The target is a polysaccharide deacetylase family protein from Streptosporangium.

Target sequence: MVFLTIDDGWEQDPGFLAQVRDRRISIAAFVTRDAVEARGATDPTAQGGRFLGAGKWGYIRDLRGAGATIENHTLTHPNLPALGYERQKAEICGTSKLIRRHTGSAPTLFRPPFGNHNTLTRKAAKACGIDALLLWTATVQPGGKIAYQVPDKKLRPGDVLLLHFRPGLSRDFRILVNKIKRRGFEIGNLDAYLKAATR

Starting minibinder sequence: EVATIPRLDNGDLILTPGIPVVLPAALSDPDATRTLDPDNILTFEIRFRDEFGRRVRQRATFRVLDDGRLVYLELQNDFLPD

Folding the sequences together gives this model.
């Protein structure tokens, strides 16, 4: 069993949404306010194209309705260890409040920008109602190619794959899901797995 | 205070002050560089390329307690030059 996760929210691709819905794929979306609302779209880190901010929170609600979970990735995607506790808390709690307001449910999972975090980050996340911090074990490149952090280029049980909302997402996602299933893996529900693992 | 917790097959959860963390590959890679400095700070390091092709150095740091237990301090990903 492997887990799919996707960060930010810039490219709000309708083909990706349709695949999540039609193929009933479990995926956790760790969103930032700025990506979902297309703030700072001229920033070089903005990964959007044709569907940049096309539905904003409406797209996020549709994605949740399709079976995705909506999780926290801060407001502005800052390097959190460079910030004091109160600023880290504002970034994390602010996004949880927006997610609850726009989707009806508060997130329980958090992914720190760049993966960077410290003791203050964990304290702030806890204060904001977060149950776990999520990193990743592999990334997904254009063309649905899996890039591993370690030299062994093989899917393993428990892998957490990281995608981003960027141009070509629909095609890349289809290729990726087909590859995972062809290799004999199922795609699991990350939130349910972590709740069972922490009991 | 650091407890071993149930894990994902390829990633671990560590109970720390605050909340559990699903750990980076640096902690499970047998080839990760490990450094223990005189102040009892243990560092695990790996290098990889991210999905944008950038070279990344990931470092996970711990304080080593007198009884040998580890307290997880922080994770840092830094970009390396080409």
């Amino acid at each position: 069993m492997v887990f799919l996760t996707i960060d930010d929210g810039w490219e709000q691709d309708p083909g990706f949404l349709a695949q999540v819905r039609d193929r009933r794929i479990s995926i956790a979306a760790f969103v930032t306010r700025d990506a979902v609302e297309a703030r700072g779209a001229t920033d070089p880190t903005a990964q959007g194209g044709r569907f940049l901010g096309a539905g904003k929170w409406g797209y996020i609600r549709d994605l949740r309705g399709a079976g995705a979970t909506i999780e926290n990735h801060t407001l502005t995607h800052p390097n959190l260890p460079a910030l004091g506790y109160e600023r880290q808390k504002a970034e994390i709690c602010g996004t949880s409040k927006l997610i609850r307001r726009h989707t009806g449910s508060a997130p329980t999972l958090f992914r720190p920008p760049f993966g960077n975090h410290n003791t203050l980050t964990r304290k702030a996340a806890k204060a904001c109602g977060i149950d776990a911090l999520l990193l990743w074990t592999a990334t997904v490149q254009p063309g649905g190619k899996i890039a591993y952090q370690v030299p062994d280029k093989k899917l393993r049980p428990g892998d957490v794959l990281l995608l981003h909302f960027r141009p070509g997402l629909s095609r890349d996602f289809r290729i990726l899901v087909n590859k995972i299933k062809r290799r004999g893996f199922e795609i699991g529900n990350l939130d349910a797995y972590l709740k069972a693992a922490t009991r | 205070e650091v407890a071993t917790i149930p894990r994902l097959d390829n990633g671990d959860l560590i109970l720390t002050p605050g909340i559990p963390v699903v750990l980076p590959a640096a902690l499970s890679d047998p080839d990760a560089t490990r450094t223990l400095d005189p102040d009892n700070i243990l560092t695990f390091e790996i290098r990889f390329r991210d999905e944008f092709g950038r070279r990344v150095r990931q470092r996970a740091t711990f304080r080593v307690l007198d009884d040998g237990r580890l307290v997880y301090l922080e994770l840092q990903n830094d970009f390396l030059p080409d």

Every structure and every effect on binding described here is a computer prediction, with nothing measured at the bench.

## Leu75 to phenylalanine

The first variant, L75F, ranks about level with the starting design. Like leucine, the binder's new ring rests against the target's Gly115, His117 and Leu135, and the backbone still hydrogen-bonds to His117. The extra bulk seems tolerated but reaches no new partner, so the starting design remains the baseline.

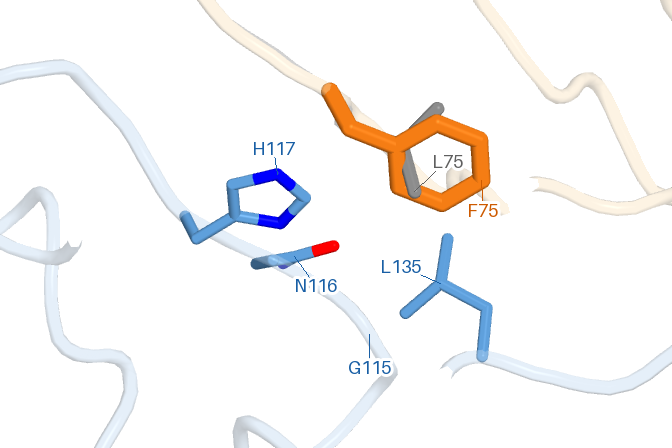
L75F beside the target's Gly115, Asn116, His117 and Leu135, with the old side chain in gray, the new one in orange and target residues in blue. Each close-up shows one of several predicted models, with close polar atoms joined by dashes; some don't hold up in repeat predictions, and the text doesn't count them.

## Asn77 to leucine

N77L is expected to hurt. The binder's Asn77 hydrogen-bonds to the backbone of target Phe114, which a leucine side chain cannot do. That may explain the drop, but the variant's pose is too uncertain to read its contacts.

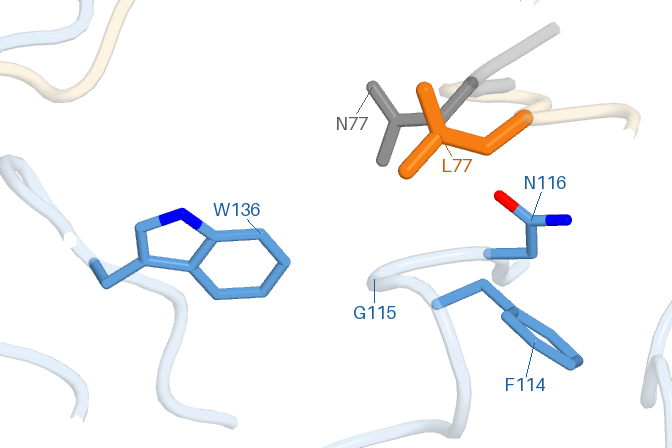
N77L with the target's Phe114, Gly115, Asn116 and Trp136.

## Pro17 to aspartate

P17D ranks far better and becomes the baseline. Proline in this binder loop makes no lasting contact, whereas Asp17 forms a backbone hydrogen bond to target Lys126. Binder Val22 also gains a backbone bond to target Leu135. Removing the rigid proline may let the loop and the following strand settle, and a negative charge plausibly suits this basic patch.

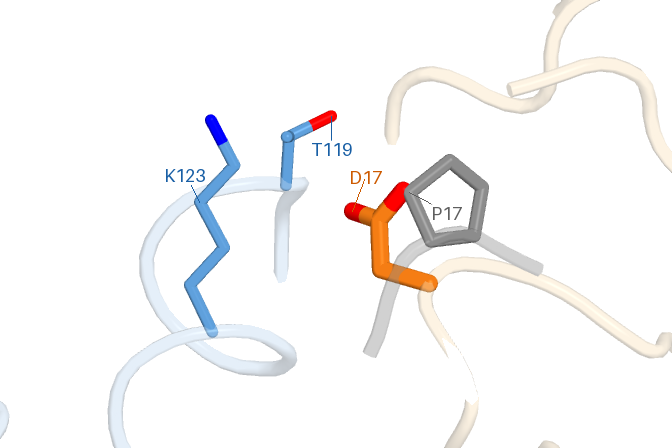
P17D near the target's Thr119 and Lys123.

## Val21 to serine

With V21S, the design ranks worse. Valine, in the binder's second strand, sits against the target's His117, Arg122 and Leu133, while serine only grazes Leu133 and Leu135. Its binder neighbor Val22 loses a backbone bond to Leu133 too. Valine's branched, nonpolar side chain probably both fills the space and steadies the strand.

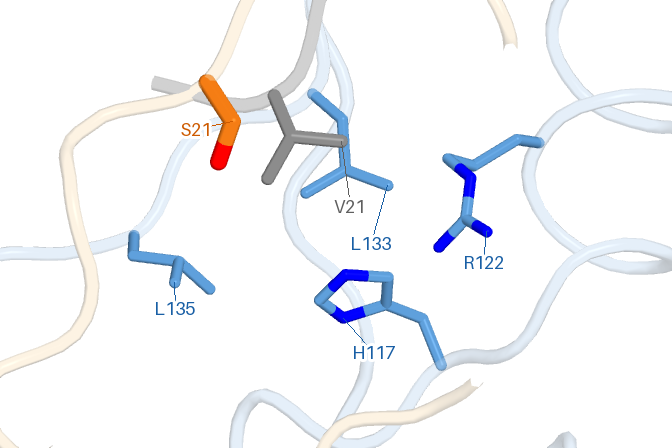
V21S among the target's His117, Arg122, Leu133 and Leu135.

## Pro20 to threonine

P20T is expected to help a great deal, and it joins P17D in the baseline. Binder Pro20 already pairs with the backbone of target Leu133, but it has no amide hydrogen to donate. Threonine has one and adds a backbone bond to Asp131, likely extending the strand pairing. Nearby, binder Asp17 now forms a salt bridge with target Arg122, and binder Gly18 takes over the bond to Lys126.

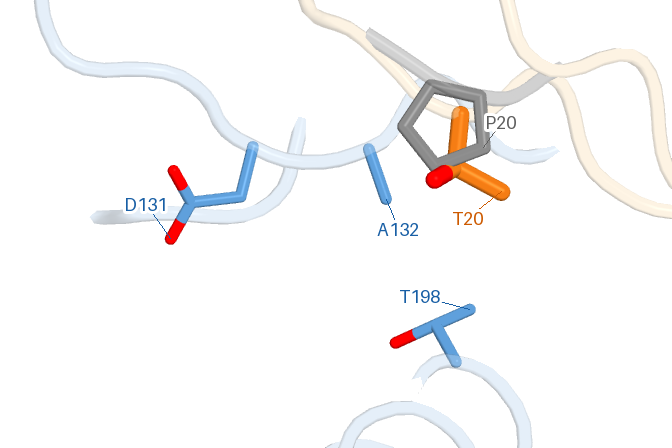
P20T alongside the target's Asp131, Ala132 and Thr198.

## Gly11 to lysine

The G11K swap ranks worse. Neither residue holds a contact with the target from this spot in the binder's first strand. Next door, binder Asn10 loses its hydrogen bond to target Asp159, so glycine may permit a backbone shape that positions it.

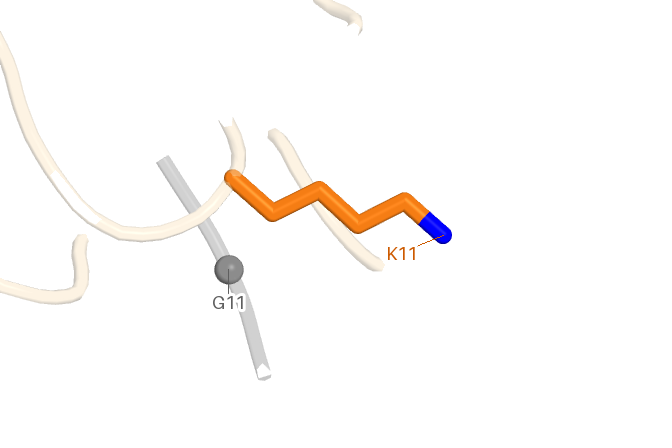
G11K, with no target residue close enough to draw.

## Tyr72 to phenylalanine

Y72F is expected to hurt. In the binder's sixth strand, the ring still lies against the target's His117 and Arg122, but the hydrogen bond to His117 leaves with the hydroxyl. That small polar group appears to matter.

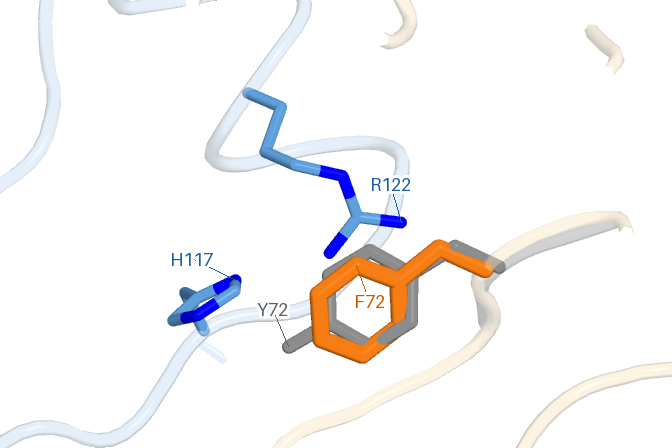
Y72F against the target's His117 and Arg122.

## Gln58 to serine

Q58S ranks worse than the baseline. Glutamine, in the binder's fifth strand, only brushes target Gln149, and serine makes no stable contact. So faint a change at the interface does not really explain the result.

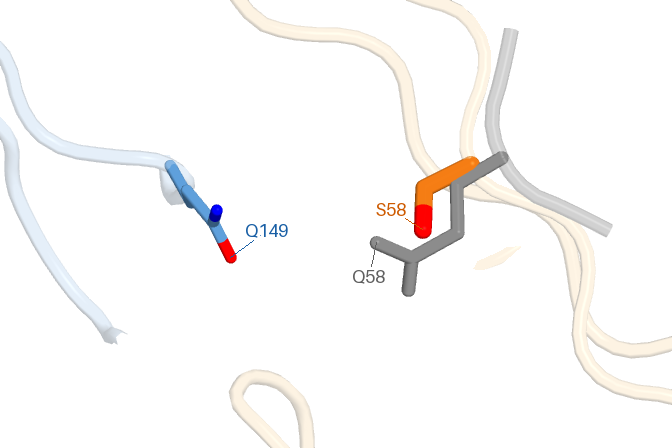
Q58S near the target's Gln149.

## Asp29 to serine

The D29S variant also ranks worse. Aspartate in this binder loop leans on target Val150, while the shorter serine hardly reaches it. Lost packing may be the cause, though the swap removes a charge as well.

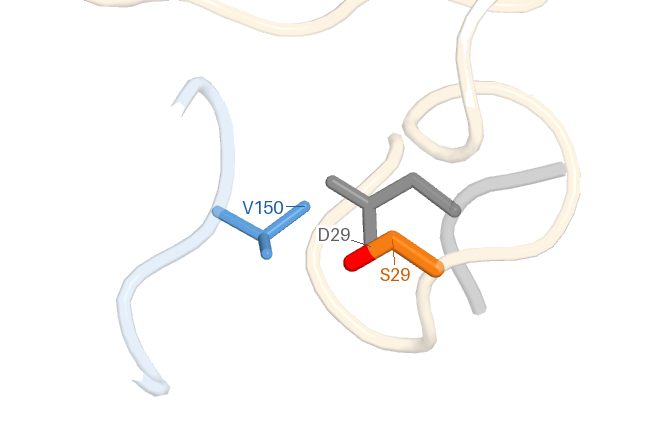
D29S beside the target's Val150.

## Two phenylalanines in one strand

Together, Y72F and L75F rank far worse. Binder Phe72 again lacks the hydrogen bond to target His117, while Phe75 lies against Gly115, His117 and Leu135. Farther off, binder Leu23 loses touch with target Thr137 and Val160. The drop exceeds that of Y72F alone, hinting that L75F, neutral in the starting design, is less welcome in this setting.

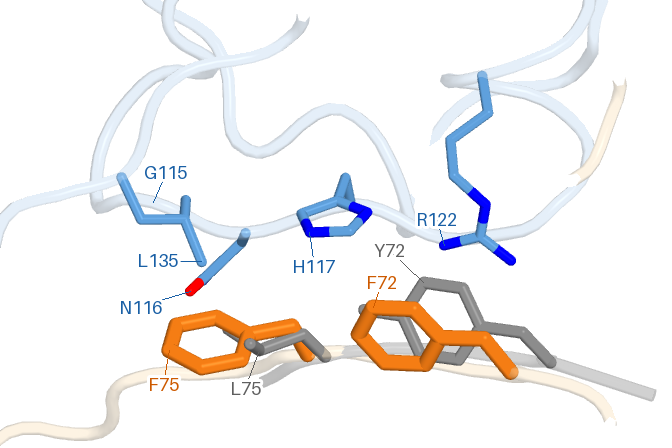
Y72F and L75F with the target's Gly115, Asn116, His117, Arg122 and Leu135.

## Leu8 to histidine, Asp17 to serine

Combining L8H with D17S is expected to hurt badly. The binder gives up both Leu8's packing on target Tyr193 and Asp17's salt bridge with Arg122, and neither replacement finds a steady partner. Either loss could matter, and this variant cannot separate them.

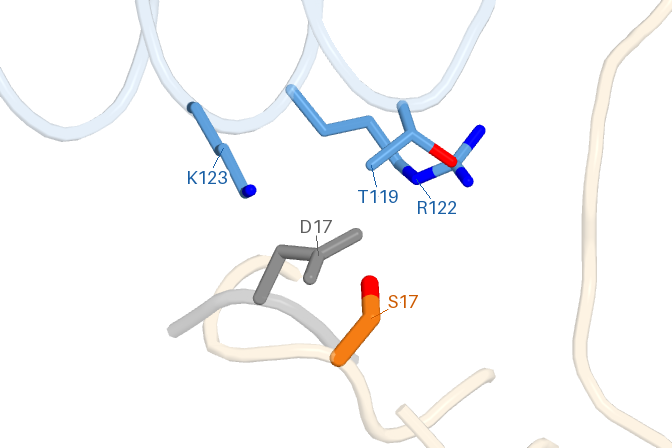
D17S near the target's Thr119, Arg122 and Lys123.

## Asn10 to tyrosine, Leu73 to glutamate

A variant carrying N10Y and L73E ranks far worse. Binder Tyr10 lies along the target loop from Arg156 to Gly158 but lacks asparagine's hydrogen bonds to Arg156 and Asp159. Binder Glu73 keeps leucine's backbone bonds to target Thr119 and Arg122. The visible loss is at position 10, although the new charge at 73 could contribute.

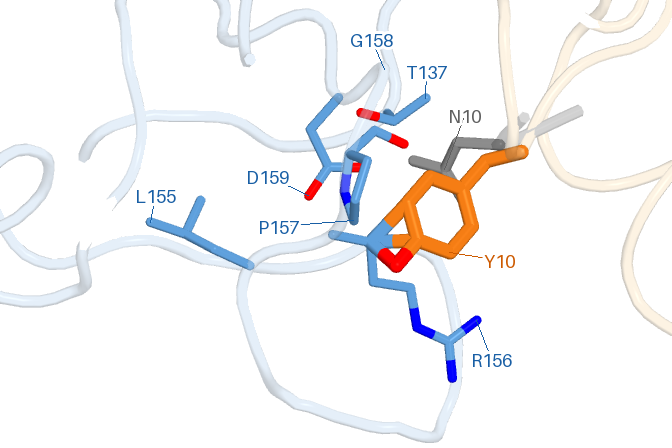
N10Y beside the target's Thr137 and the stretch from Leu155 to Asp159.

## Gln76 to tyrosine

Q76Y leaves the ranking essentially unchanged and is not kept. Binder Gln76 skims the target's Asn79, Pro81 and Asn116, whereas tyrosine packs against them and hydrogen-bonds to Asn79. The added contacts bring no predicted benefit, for reasons that are unclear.

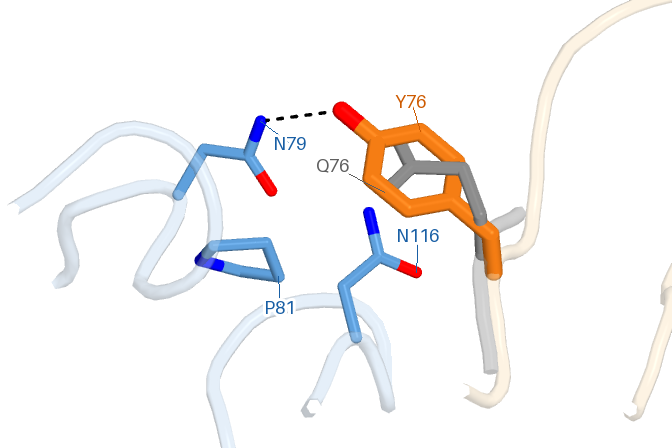
Q76Y with the target's Asn79, Pro81 and Asn116.

## Thr20 to isoleucine, Leu23 to tyrosine

T20I with L23Y ranks better, and both swaps enter the baseline. Binder Ile20 preserves the backbone bonds to target Asp131 and Leu133 and adds packing on Thr198. Binder Tyr23 keeps leucine's contacts with target Thr137 and Val160 while hydrogen-bonding to Tyr193 and the backbone of Gly158. Both build on existing contacts, and the gain cannot be assigned to either alone.

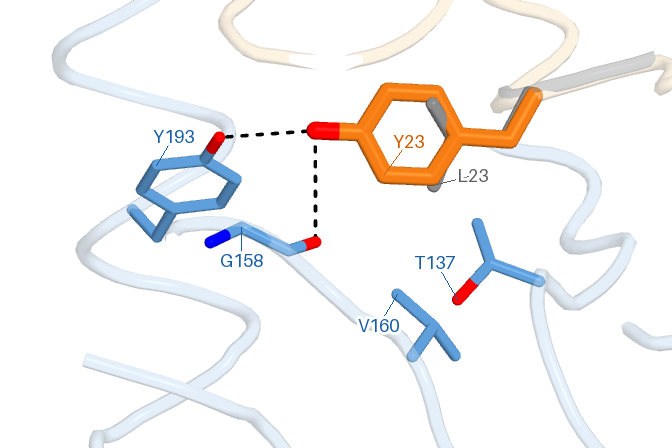
L23Y among the target's Thr137, Gly158, Val160 and Tyr193.

## Glu51 to tryptophan

E51W is expected to make little difference, so glutamate stays. In this binder loop, Glu51 hydrogen-bonds to target His164 and forms a salt bridge with Arg166. Tryptophan packs against the same residues, perhaps making up in surface contact what it loses in polar bonds.

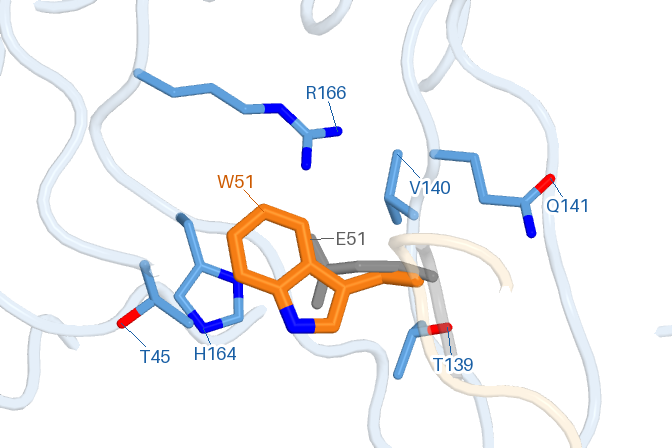
E51W with the target's Thr45, Thr139, Val140, Gln141, His164 and Arg166.

## Leu8 to asparagine

L8N ranks far worse. Binder Leu8 nestles against Tyr193 and Ala197 in a target helix, while asparagine scarcely meets Tyr193. The binder's Asp9 and Tyr23 also lose their hydrogen bonds to that tyrosine. A nonpolar side chain seems to hold this corner together, consistent with the lost contact in the L8H variant.

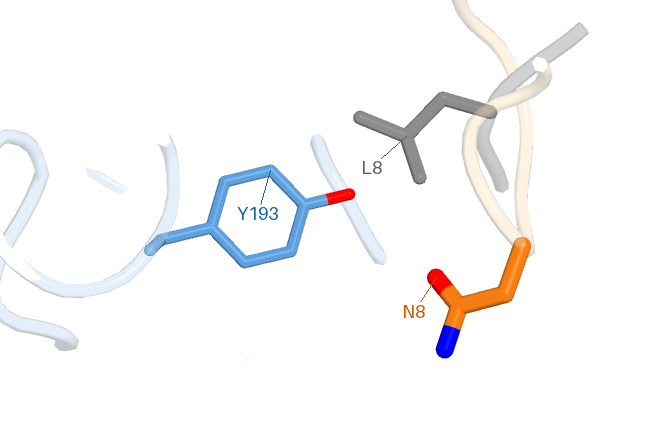
L8N near the target's Tyr193, with the old binder overlaid on the new pose.

## Ile19 to glutamate

I19E is expected to hurt considerably. Isoleucine, in the binder's second strand, tucks against the target's Arg122, Ile130, Asp131 and Ala132. Glutamate keeps only glancing contact with Arg122 and Asp131, the pose shifts, and binder Leu8 comes away from its helix. Even with an arginine nearby, this site appears to favor hydrophobic packing over a negative charge.

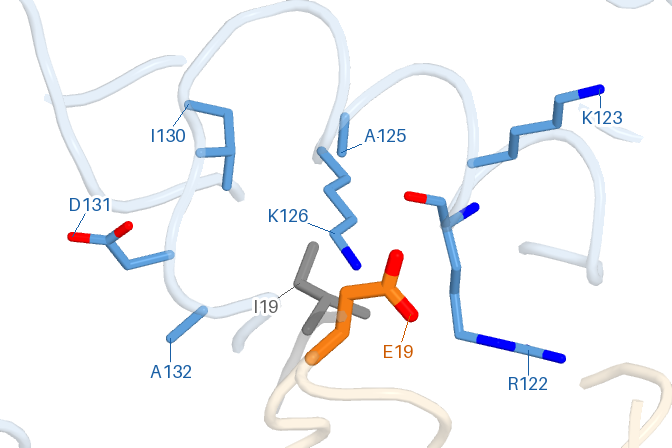
I19E with the target's Arg122, Lys123, Ala125, Lys126, Ile130, Asp131 and Ala132.

## Asp9 to threonine

D9T ranks worse. Aspartate in this binder loop touches target Gly158 and hydrogen-bonds to Tyr193, while threonine rests on Pro157 instead. Binder Tyr23 loses its bond to Tyr193 as well, suggesting that the carboxylate helps organize a small polar network.

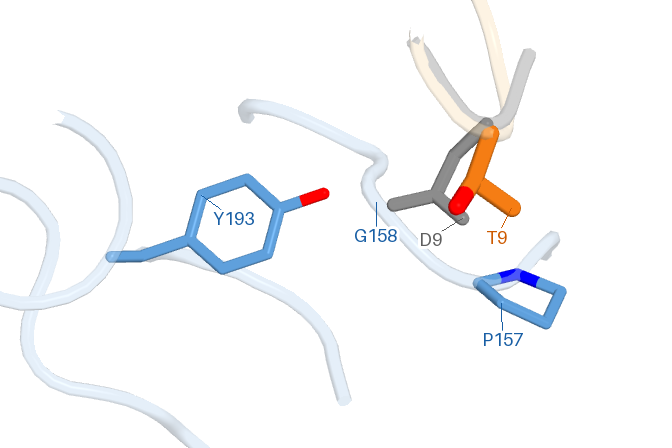
D9T beside the target's Pro157, Gly158 and Tyr193.

## The best design

The best design differs from the start by P17D, P20I (by way of threonine) and L23Y. It ranks far better than the starting sequence, and its interface is predicted with confidence.

Final sequence: EVATIPRLDNGDLILTDGIIVVYPAALSDPDATRTLDPDNILTFEIRFRDEFGRRVRQRATFRVLDDGRLVYLELQNDFLPD

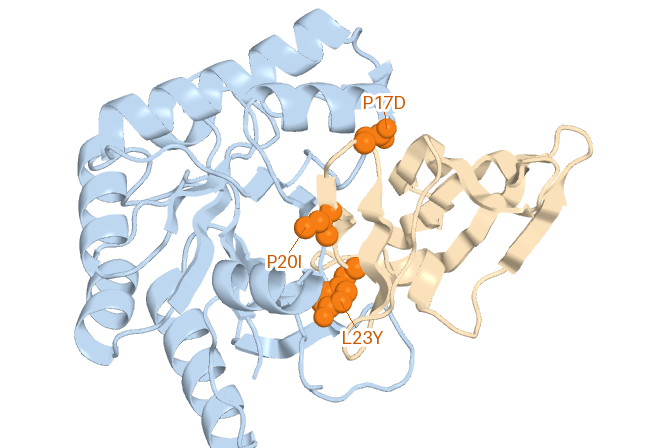
The final complex, with the target in pale blue, the binder in pale orange and the changed side chains as orange spheres.

## What this target wants

The predictions favor a binder that pairs backbone to backbone with the target. Binder positions 20 and 22 run along target residues 131 to 135, while 73 and 75 bond to Thr119 and His117. At 20, a strand-friendly residue with a free amide hydrogen, such as threonine or isoleucine, is preferred. At 17, aspartate suits the patch around the target's Arg122 and Lys126.

Around this frame, the models favor nonpolar side chains at binder positions 8, 19 and 21, along with specific hydrogen bonders: Tyr72 for target His117, Asp9 for Tyr193, and probably Asn10 for Asp159 and Asn77 for the Phe114 backbone. Binder Tyr23 fits well, though it was only tested together with Ile20.

The predictions argue against proline at binder positions 17 and 20, polar replacements at the nonpolar sites, and removing Tyr72's hydroxyl. Gly11, Asp29 and Gln58 also fare better than the replacements tried, while larger aromatics at 51, 75 and 76 bring no expected gain.